Designing a helical minibinder against a tick thioredoxin domain

Prolines and small aliphatic side chains offer a binder few hydrogen bonds, while arginines and lysines are costly to bury without a partner. The site considered here, on a thioredoxin domain-containing protein from hard ticks (Ixodidae), combines both kinds of surface, so a binder must cover nonpolar ground while accommodating the charges around it. All structures and outcomes below are computational predictions, untested by experiment.

Target sequence: MDLFRGKTLLKKDGTTMSADGALRNKRLICIYFAAQWCPPCRVFTPLLARAYRKAKDEGLPIEVVFVSSDRNVNDMTAYVKSDHEDWPSLPYGDALQAGLRARYKVAGIPTLVVVKADGALVSANGRPDVQTKGSRAFKDWLSCI

Starting binder sequence: MSREEEEELEEDERFIRKFLRLLAKYKRYAARIGDPELKRWWEEQIEEFEEILLDLIALYERRKA

Here is the predicted structure of the unmutated complex.
Amino acid sequence: MDLFRGKTLLKKDGTTMSADGALRNKRLICIYFAAQWCPPCRVFTPLLARAYRKAKDEGLPIEVVFVSSDRNVNDMTAYVKSDHEDWPSLPYGDALQAGLRARYKVAGIPTLVVVKADGALVSANGRPDVQTKGSRAFKDWLSCI
Amino acid sequence: MSREEEEELEEDERFIRKFLRLLAKYKRYAARIGDPELKRWWEEQIEEFEEILLDLIALYERRKA
């Protein structure tokens, strides 16, 4: 079943979309746990953003969903505006945040959990792959599914 | 080298400059922390930041060469 079934996601421009619409026909979903106050997130997010843009420009069937650990919605909004690409976010304070952290055993940030459309785990943390491979990380994950 | 590759190198140069300045800022902040547990936490964050930045620098140097 779809991890985000029935959810509304937030776009970078402040508008909303259904998770069903955002994730339709995506084979790979990368759940990005991060926060503006986290120094490693400040260097990693721009690298993920570039890798994501290249992957999307190539038409790869992937999506990133940001799950904020920011301390308030204003910090989350500022972070998305300054550092993020056009990937959707789980709205600040949504109860699904805790469920996703528990399901995938997310202990720290930045963490990039890579899953299939049905939620099956592909990588518990894809950050090292993005750091060393850039956009090729997405291609490699797709080849494993 | 393609135009796309030149643009990526230029972007990496800008990122590296920005991140080196930010790293120095974090190190100066951590140096002033008195509380041992908070200081250790910050040092761990800075180490992780450095690791990511070094990966970027290594890739940049390989492509530039």
């Amino acid at each position: 079943m779809d991890l985000f079934r029935g959810k509304t996601l937030l776009k970078k421009d402040g508008t909303t979309m259904s998770a069903d619409g955002a994730l339709r026909n995506k084979r790979l979903i990368c759940i990005y746990f991060a926060a503006q106050w986290c120094p490693p997130c400040r260097v990693f997010t721009p690298l993920l953003a570039r890798a994501y843009r290249k992957a999307k420009d190539e038409g790869l069937p992937i999506e990133v969903v940001f799950v904020s650990s920011d301390r308030n919605v204003n910090d989350m909004t500022a972070y998305v505006k300054s550092d993020h690409e056009d990937w959707p976010s789980l709205p600040y304070g949504d109860a699904l945040q805790a469920g996703l952290r528990a399901r995938y055993k997310v202990a720290g940030i930045p963490t990039l959990v890579v899953v299939k459309a049905d939620g099956a785990l592909v990588s518990a943390n894809g950050r090292p792959d993005v750091q060393t491979k850039g956009s090729r990380a997405f291609k490699d994950w797709l080849s494993c599914i | 080298m393609s135009r796309e590759e030149e643009e990526e190198l230029e972007e990496d140069e800008r990122f590296i400059r920005k991140f080196l300045r930010l790293l120095a800022k974090y190190k100066r902040y951590a140096a002033r922390i008195g509380d041992p547990e908070l200081k250790r936490w910050w040092e761990e964050q800075i180490e992780e930041f450095e690791e990511i930045l070094l990966d970027l620098i290594a890739l940049y140097e390989r492509r530039k060469a």

The 65-residue binder lays two helices across a largely helical site. The target presents a nonpolar stretch of P39, P40, V43, F44, P46 and L47, with R50, K54 and R127 nearby, as well as a segment from Q131 to G134. Each trial is compared with the parent, the best design up to that point.

The first trial makes the edit Y26W, and the prediction is that binding falls sharply. In the parent, Y26 of the first helix rests against target P39. The variant cannot be placed on the target with confidence, so its contacts are unknown, but the larger indole may not fit where the phenol ring does.

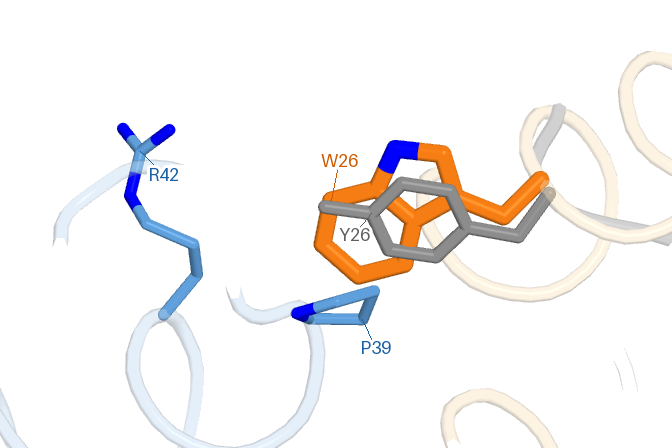
Y26W near target P39 and R42, with the old side chain in gray, the new one in orange and target residues in blue. These views use one predicted model apiece and draw its polar contacts as dashes; the text follows the consensus of the predictions, so the two can differ.

Introduced into the second helix, E48W gives a predicted affinity that is severely compromised. Binder E48 lies against target P40 and forms a salt bridge with R127. Tryptophan removes the charge and adds considerable bulk, and without a reliable model of the complex this trial cannot distinguish the two effects.

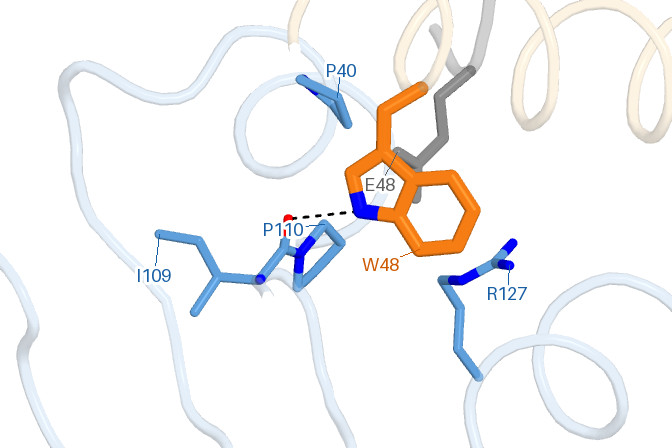
E48W with target P40, I109, P110 and R127.

When W42Y is modeled, the complex is destabilized. The tyrosine still meets target P39, as the tryptophan does, but binder I52 loses contact with target R127. The smaller ring may seat the second helix a little differently.

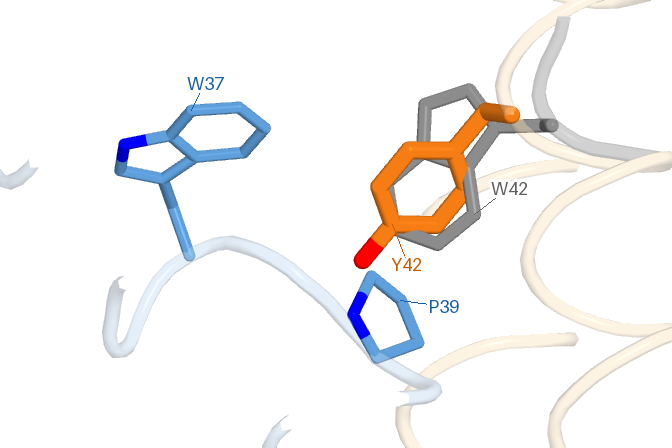
W42Y beside target W37 and P39.

With F49V/L53N included, the binder is expected to underperform the parent badly. Binder F49 covers target P39, P40 and V43, whereas L53 only grazes V43. No dependable binding mode emerges. Shrinking the ring plausibly uncovers the nonpolar patch, although the polar asparagine could share the blame.

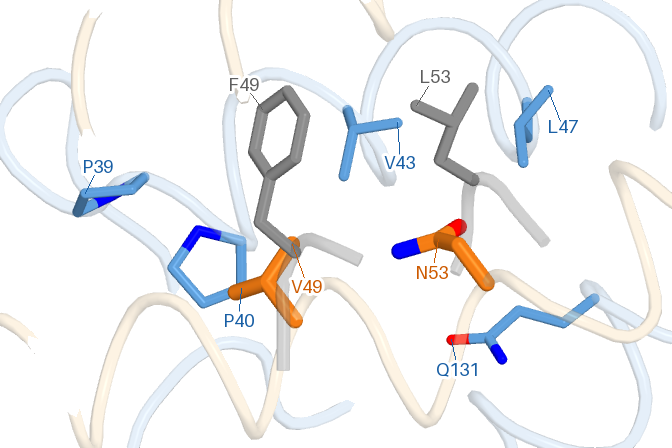
F49V/L53N laid onto the parent's pose, with target P39, P40, V43, L47 and Q131.

For E48Y, the forecast is a major impairment. Again the salt bridge to target R127 is given up for an aromatic ring, and again the binder's placement becomes uncertain. The space beside target P40 seems ill suited to a large, rigid side chain.

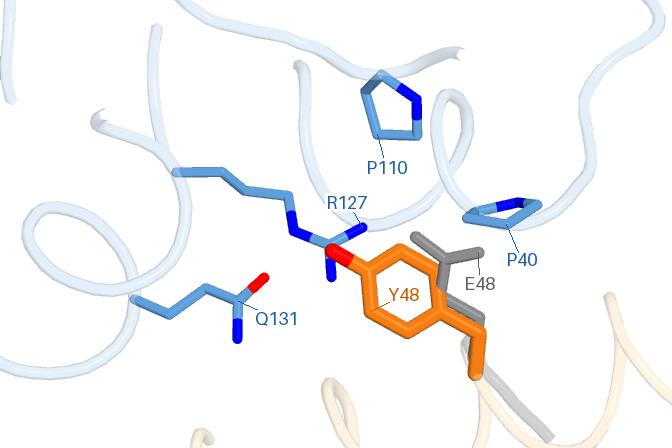
E48Y laid onto the parent's pose, with target P40, P110, R127 and Q131.

The prediction for F49S is that binding drops steeply. No trustworthy complex is obtained, and this time the edit at position 49 stands alone. A small, polar serine presumably cannot replace the broad nonpolar face that phenylalanine offers to target P39, P40 and V43.

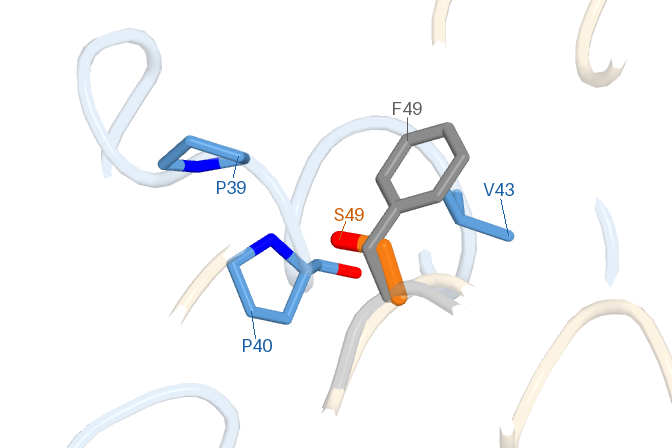
F49S with target P39, P40 and V43.

Placed in the first helix, F19L leaves the computed affinity much weakened. Binder F19 spans target V43 and P46, and the variant has no well-defined position on the target. Leucine is also hydrophobic, so the likelier explanation is that this parent depends on the ring's reach or shape.

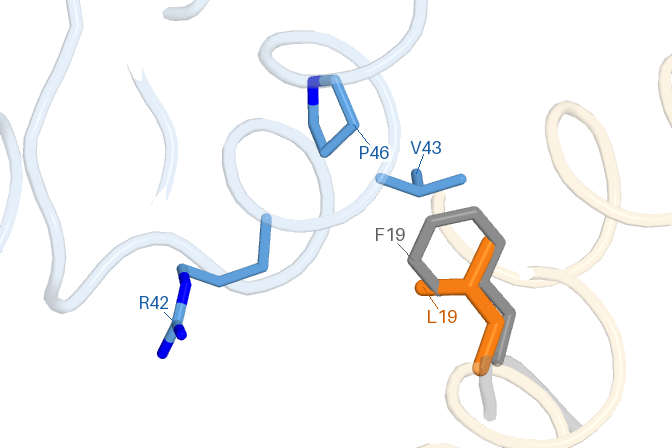
F19L with target R42, V43 and P46.

When F19Y/F49K is modeled, the complex is strongly destabilized. Both original rings touch target V43, and the variant's contacts cannot be established. Tyrosine adds a hydroxyl and lysine brings a charge to a nonpolar surface. Either could be costly to bury, and the trial does not separate them.

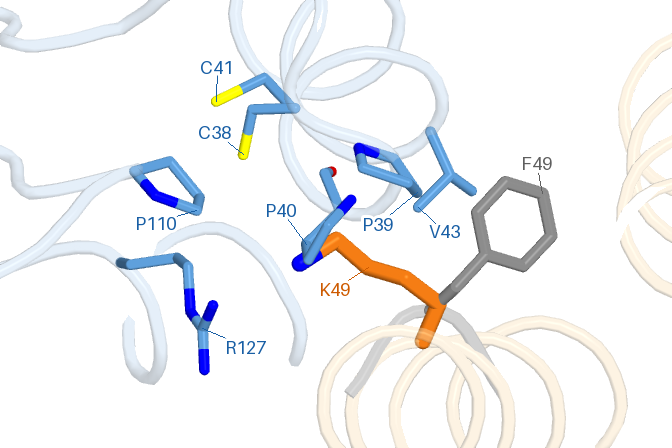
F49K, from F19Y/F49K laid onto the parent's pose, with target C38, P39, P40, C41, V43, P110 and R127.

A binder carrying E11A/Q45E is predicted to fall far behind the parent. Binder E11 lies along target R50 and pairs with its charge, while Q45 sits against target P39. The variant finds no convincing arrangement. Losing the salt bridge, placing a carboxylate against the proline, or both may be responsible.

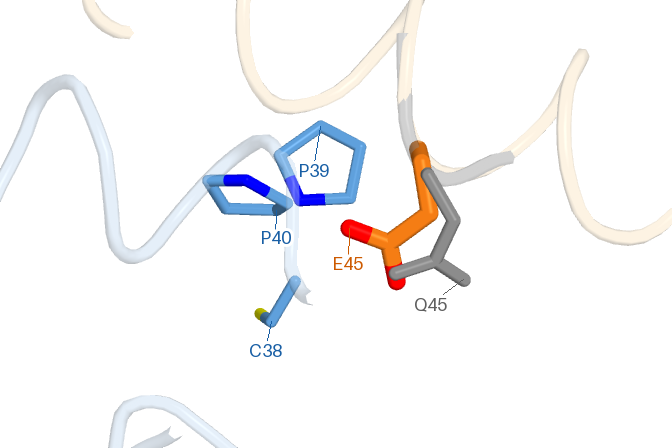
Q45E, from E11A/Q45E laid onto the parent's pose, with target C38, P39 and P40.

For L56I, a severe impairment is likely. Binder L56 contacts target L47, and even its isomer leaves the complex unresolved. Isoleucine branches closer to the backbone, which may shorten its reach toward L47 or fit the helix less well.

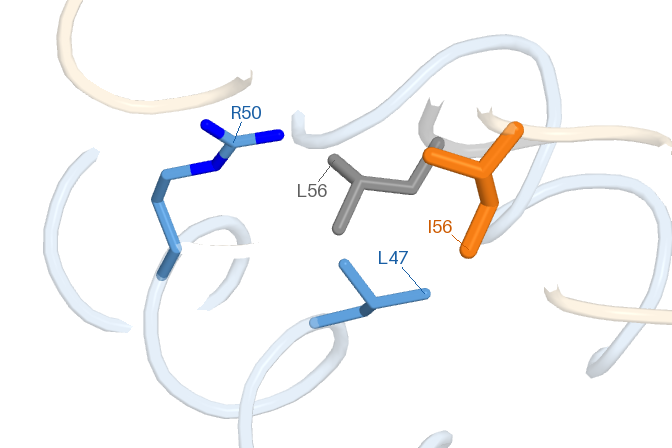
L56I with target L47 and R50.

The prediction for L59F is that binding rises sharply. Near the end of the second helix, the leucine reaches only target T132, whereas the phenylalanine extends over T132, K133 and G134. Binder D55 also settles against target Q131, R62 hydrogen-bonds to the backbone of target T132, and E8 gains a backbone hydrogen bond with target R50. A flat ring probably suits the exposed main chain around the glycine and steadies the neighboring contacts. This variant becomes the parent.

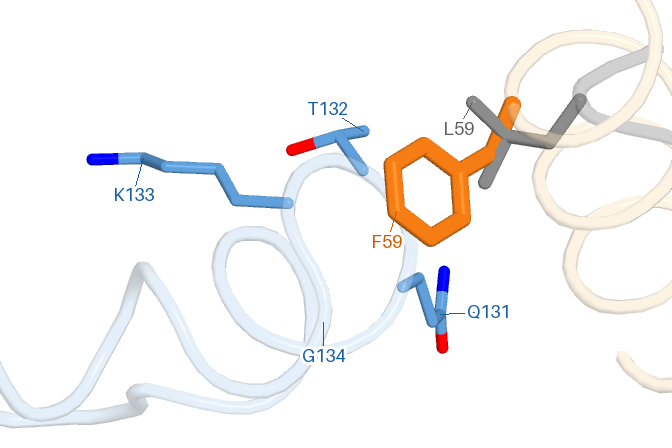
L59F with target Q131, T132, K133 and G134.

Introduced into this new parent, E8W gives a greatly reduced predicted affinity. Binder E8 forms a salt bridge with target K54 besides its hydrogen bond with R50, but the tryptophan merely brushes target R53. The bridge from binder E11 to R50 disappears too, as does the contact of F59 with target G134. This basic edge appears to need charge complementarity more than bulk.

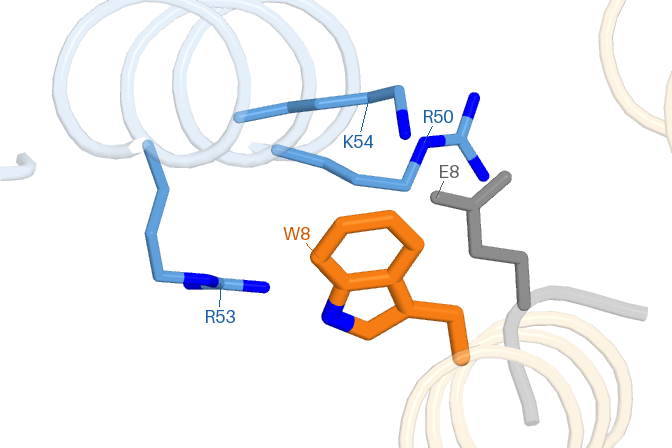
E8W with target R50, R53 and K54.

When F15L/Y26F is modeled, the complex is heavily destabilized. Binder F15 rests on target P46, which the leucine scarcely reaches. F26 keeps the tyrosine's contact with target P39, while binder F59 loses target T132. Thinner coverage of P46 may matter, but the missing hydroxyl at position 26 cannot be excluded.

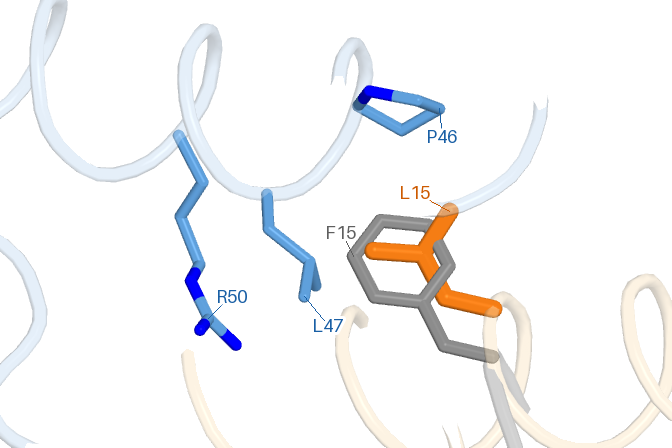
F15L, from F15L/Y26F, with target P46, L47 and R50.

With L56F included, the binder is expected to outbind the parent. The ring keeps the contact with target L47, while binder F15 gains target V43 and D55 gains target T132. Binder E8 loses its hydrogen bond with target R50, but the like charge of binder R63 is no longer close to that arginine. Fuller packing and reduced repulsion could both contribute. L56F is carried forward alongside L59F.

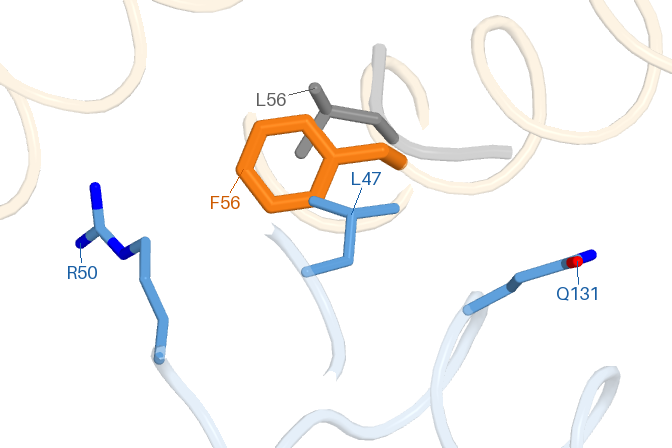
L56F with target L47, R50 and Q131.

For F59Y, the forecast is essentially no change. Tyrosine covers target T132, K133 and G134 as phenylalanine does, and adds a hydrogen bond to the K133 backbone. That bond may only repay the cost of taking the hydroxyl out of water. The parent keeps F59.

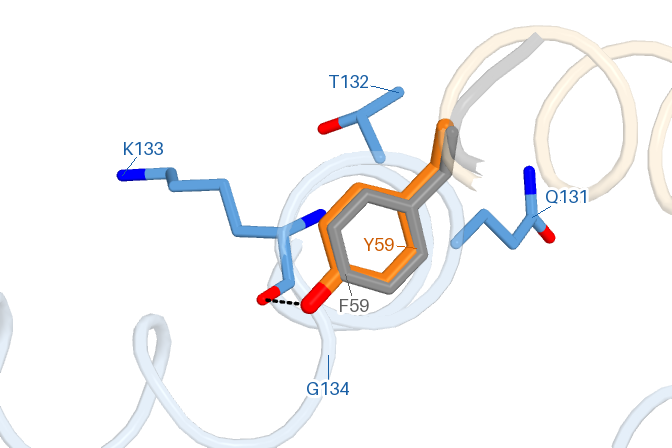
F59Y with target Q131, T132, K133 and G134.

The prediction for D12T/F59V is that binding falls a long way. Threonine cannot reproduce the salt bridge between binder D12 and target R50, and valine is probably too short to cover target T132 through G134. The model gives no reliable placement, and neither edit can be singled out.

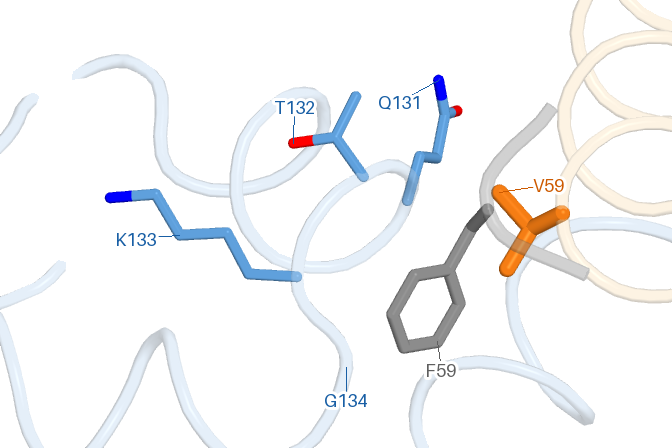
F59V, from D12T/F59V, with target Q131, T132, K133 and G134.

Introduced together, E11D/E48G give a predicted affinity that is roughly conserved. Binder D11 hardly reaches target R50 and G48 hardly reaches target P40, so the salt bridges to R50 and R127 are lost, along with the contact of binder I52 with R127. These bridges seem dispensable in this parent, which suggests that the aromatic residues at position 48 suffer more from bulk than from lost charge, although they were tried in an earlier design. The parent is unchanged.

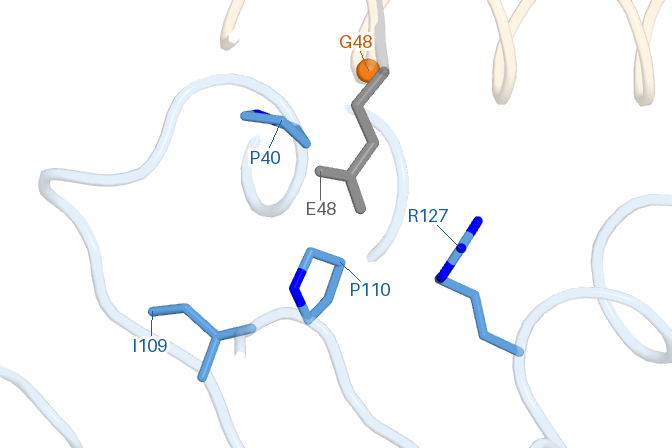
E48G, from E11D/E48G, with target P40, I109, P110 and R127.

When F15S/L53Y is modeled, the complex is greatly destabilized. Binder F15 covers target V43, P46 and L47, whereas serine only skims target R50. Y53, like the leucine, makes marginal contact with V43. The binder shifts, and its R62 loses the hydrogen bond to target T132. Uncovering the nonpolar patch is a plausible cause, though the bulkier tyrosine may also displace the helices.

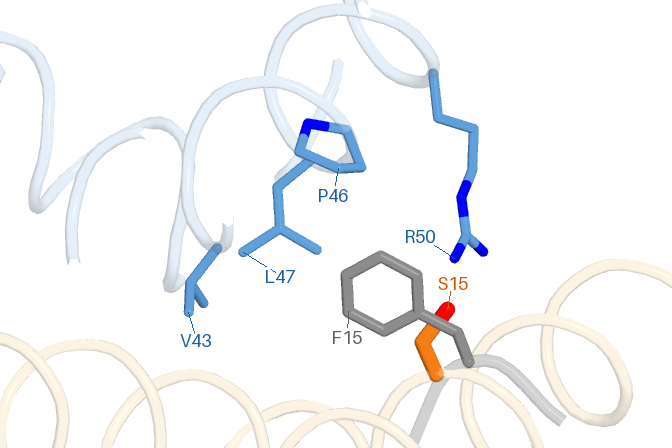
F15S, from F15S/L53Y, with target V43, P46, L47 and R50.

With F15L/F19L included, the binder is predicted to outperform the parent. Position 15 moves from target V43, P46 and L47 to P46 and R50, while position 19 gives up target R42 and P46 but keeps V43. Binder F49 loses target P40. However, binder E8 regains its hydrogen bond with target R50 and lies against K54, and E11 packs along R50. Each leucine appeared earlier in a much poorer variant, so context matters. Perhaps, with F56 present, the smaller pair lets the first helix settle against the basic edge. Both edits are kept.

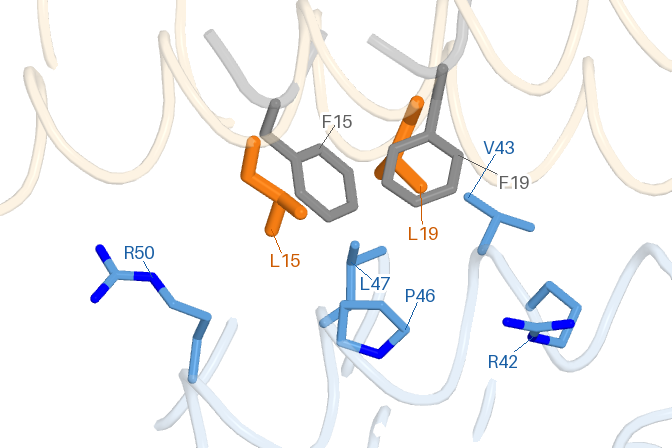
F15L/F19L with target R42, V43, P46, L47 and R50.

The best design overall is therefore F15L/F19L/L56F/L59F, which has a confidently modeled interface and is predicted to bind far better than the starting binder.

Final binder sequence: MSREEEEELEEDERLIRKLLRLLAKYKRYAARIGDPELKRWWEEQIEEFEEILLDFIAFYERRKA

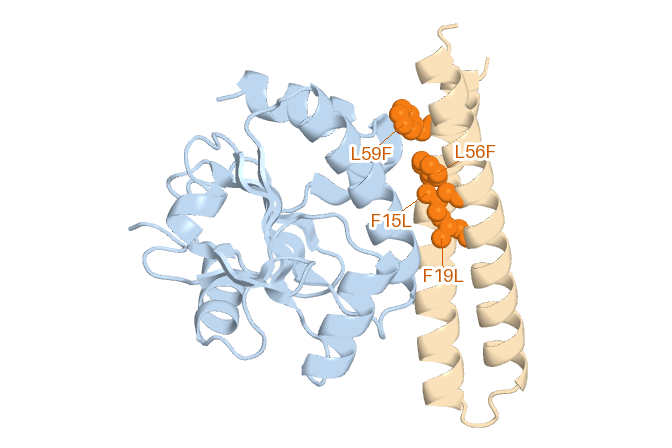
The final complex, with the target in pale blue, the binder in pale orange and side chains that differ from the start as orange spheres.

For this target, the predictions favor a nonpolar center with an aromatic ring at binder position 49, supported by I52, over the target's P39 to F44 stretch. They prefer the original Y26 and W42 beside target P39, phenylalanine at 56 against target L47, and phenylalanine or tyrosine at 59 across target T132 to G134, with D55 and R62 supplying nearby hydrogen bonds. Positions 15 and 19 call for hydrophobic side chains over target P46 and V43, with paired leucines favored in a design that already has rings at 56 and 59. Acidic residues suit target R50 and K54, with the clearest evidence at binder position 8, while the salt bridges from 11 and 48 appear expendable in an improved design. The predictions argue against aromatic bulk at 8 or 48, tryptophan at 26, isoleucine at 56, and small or polar replacements at 49. On evidence from paired edits alone, they also disfavor serine at 15 and valine at 59.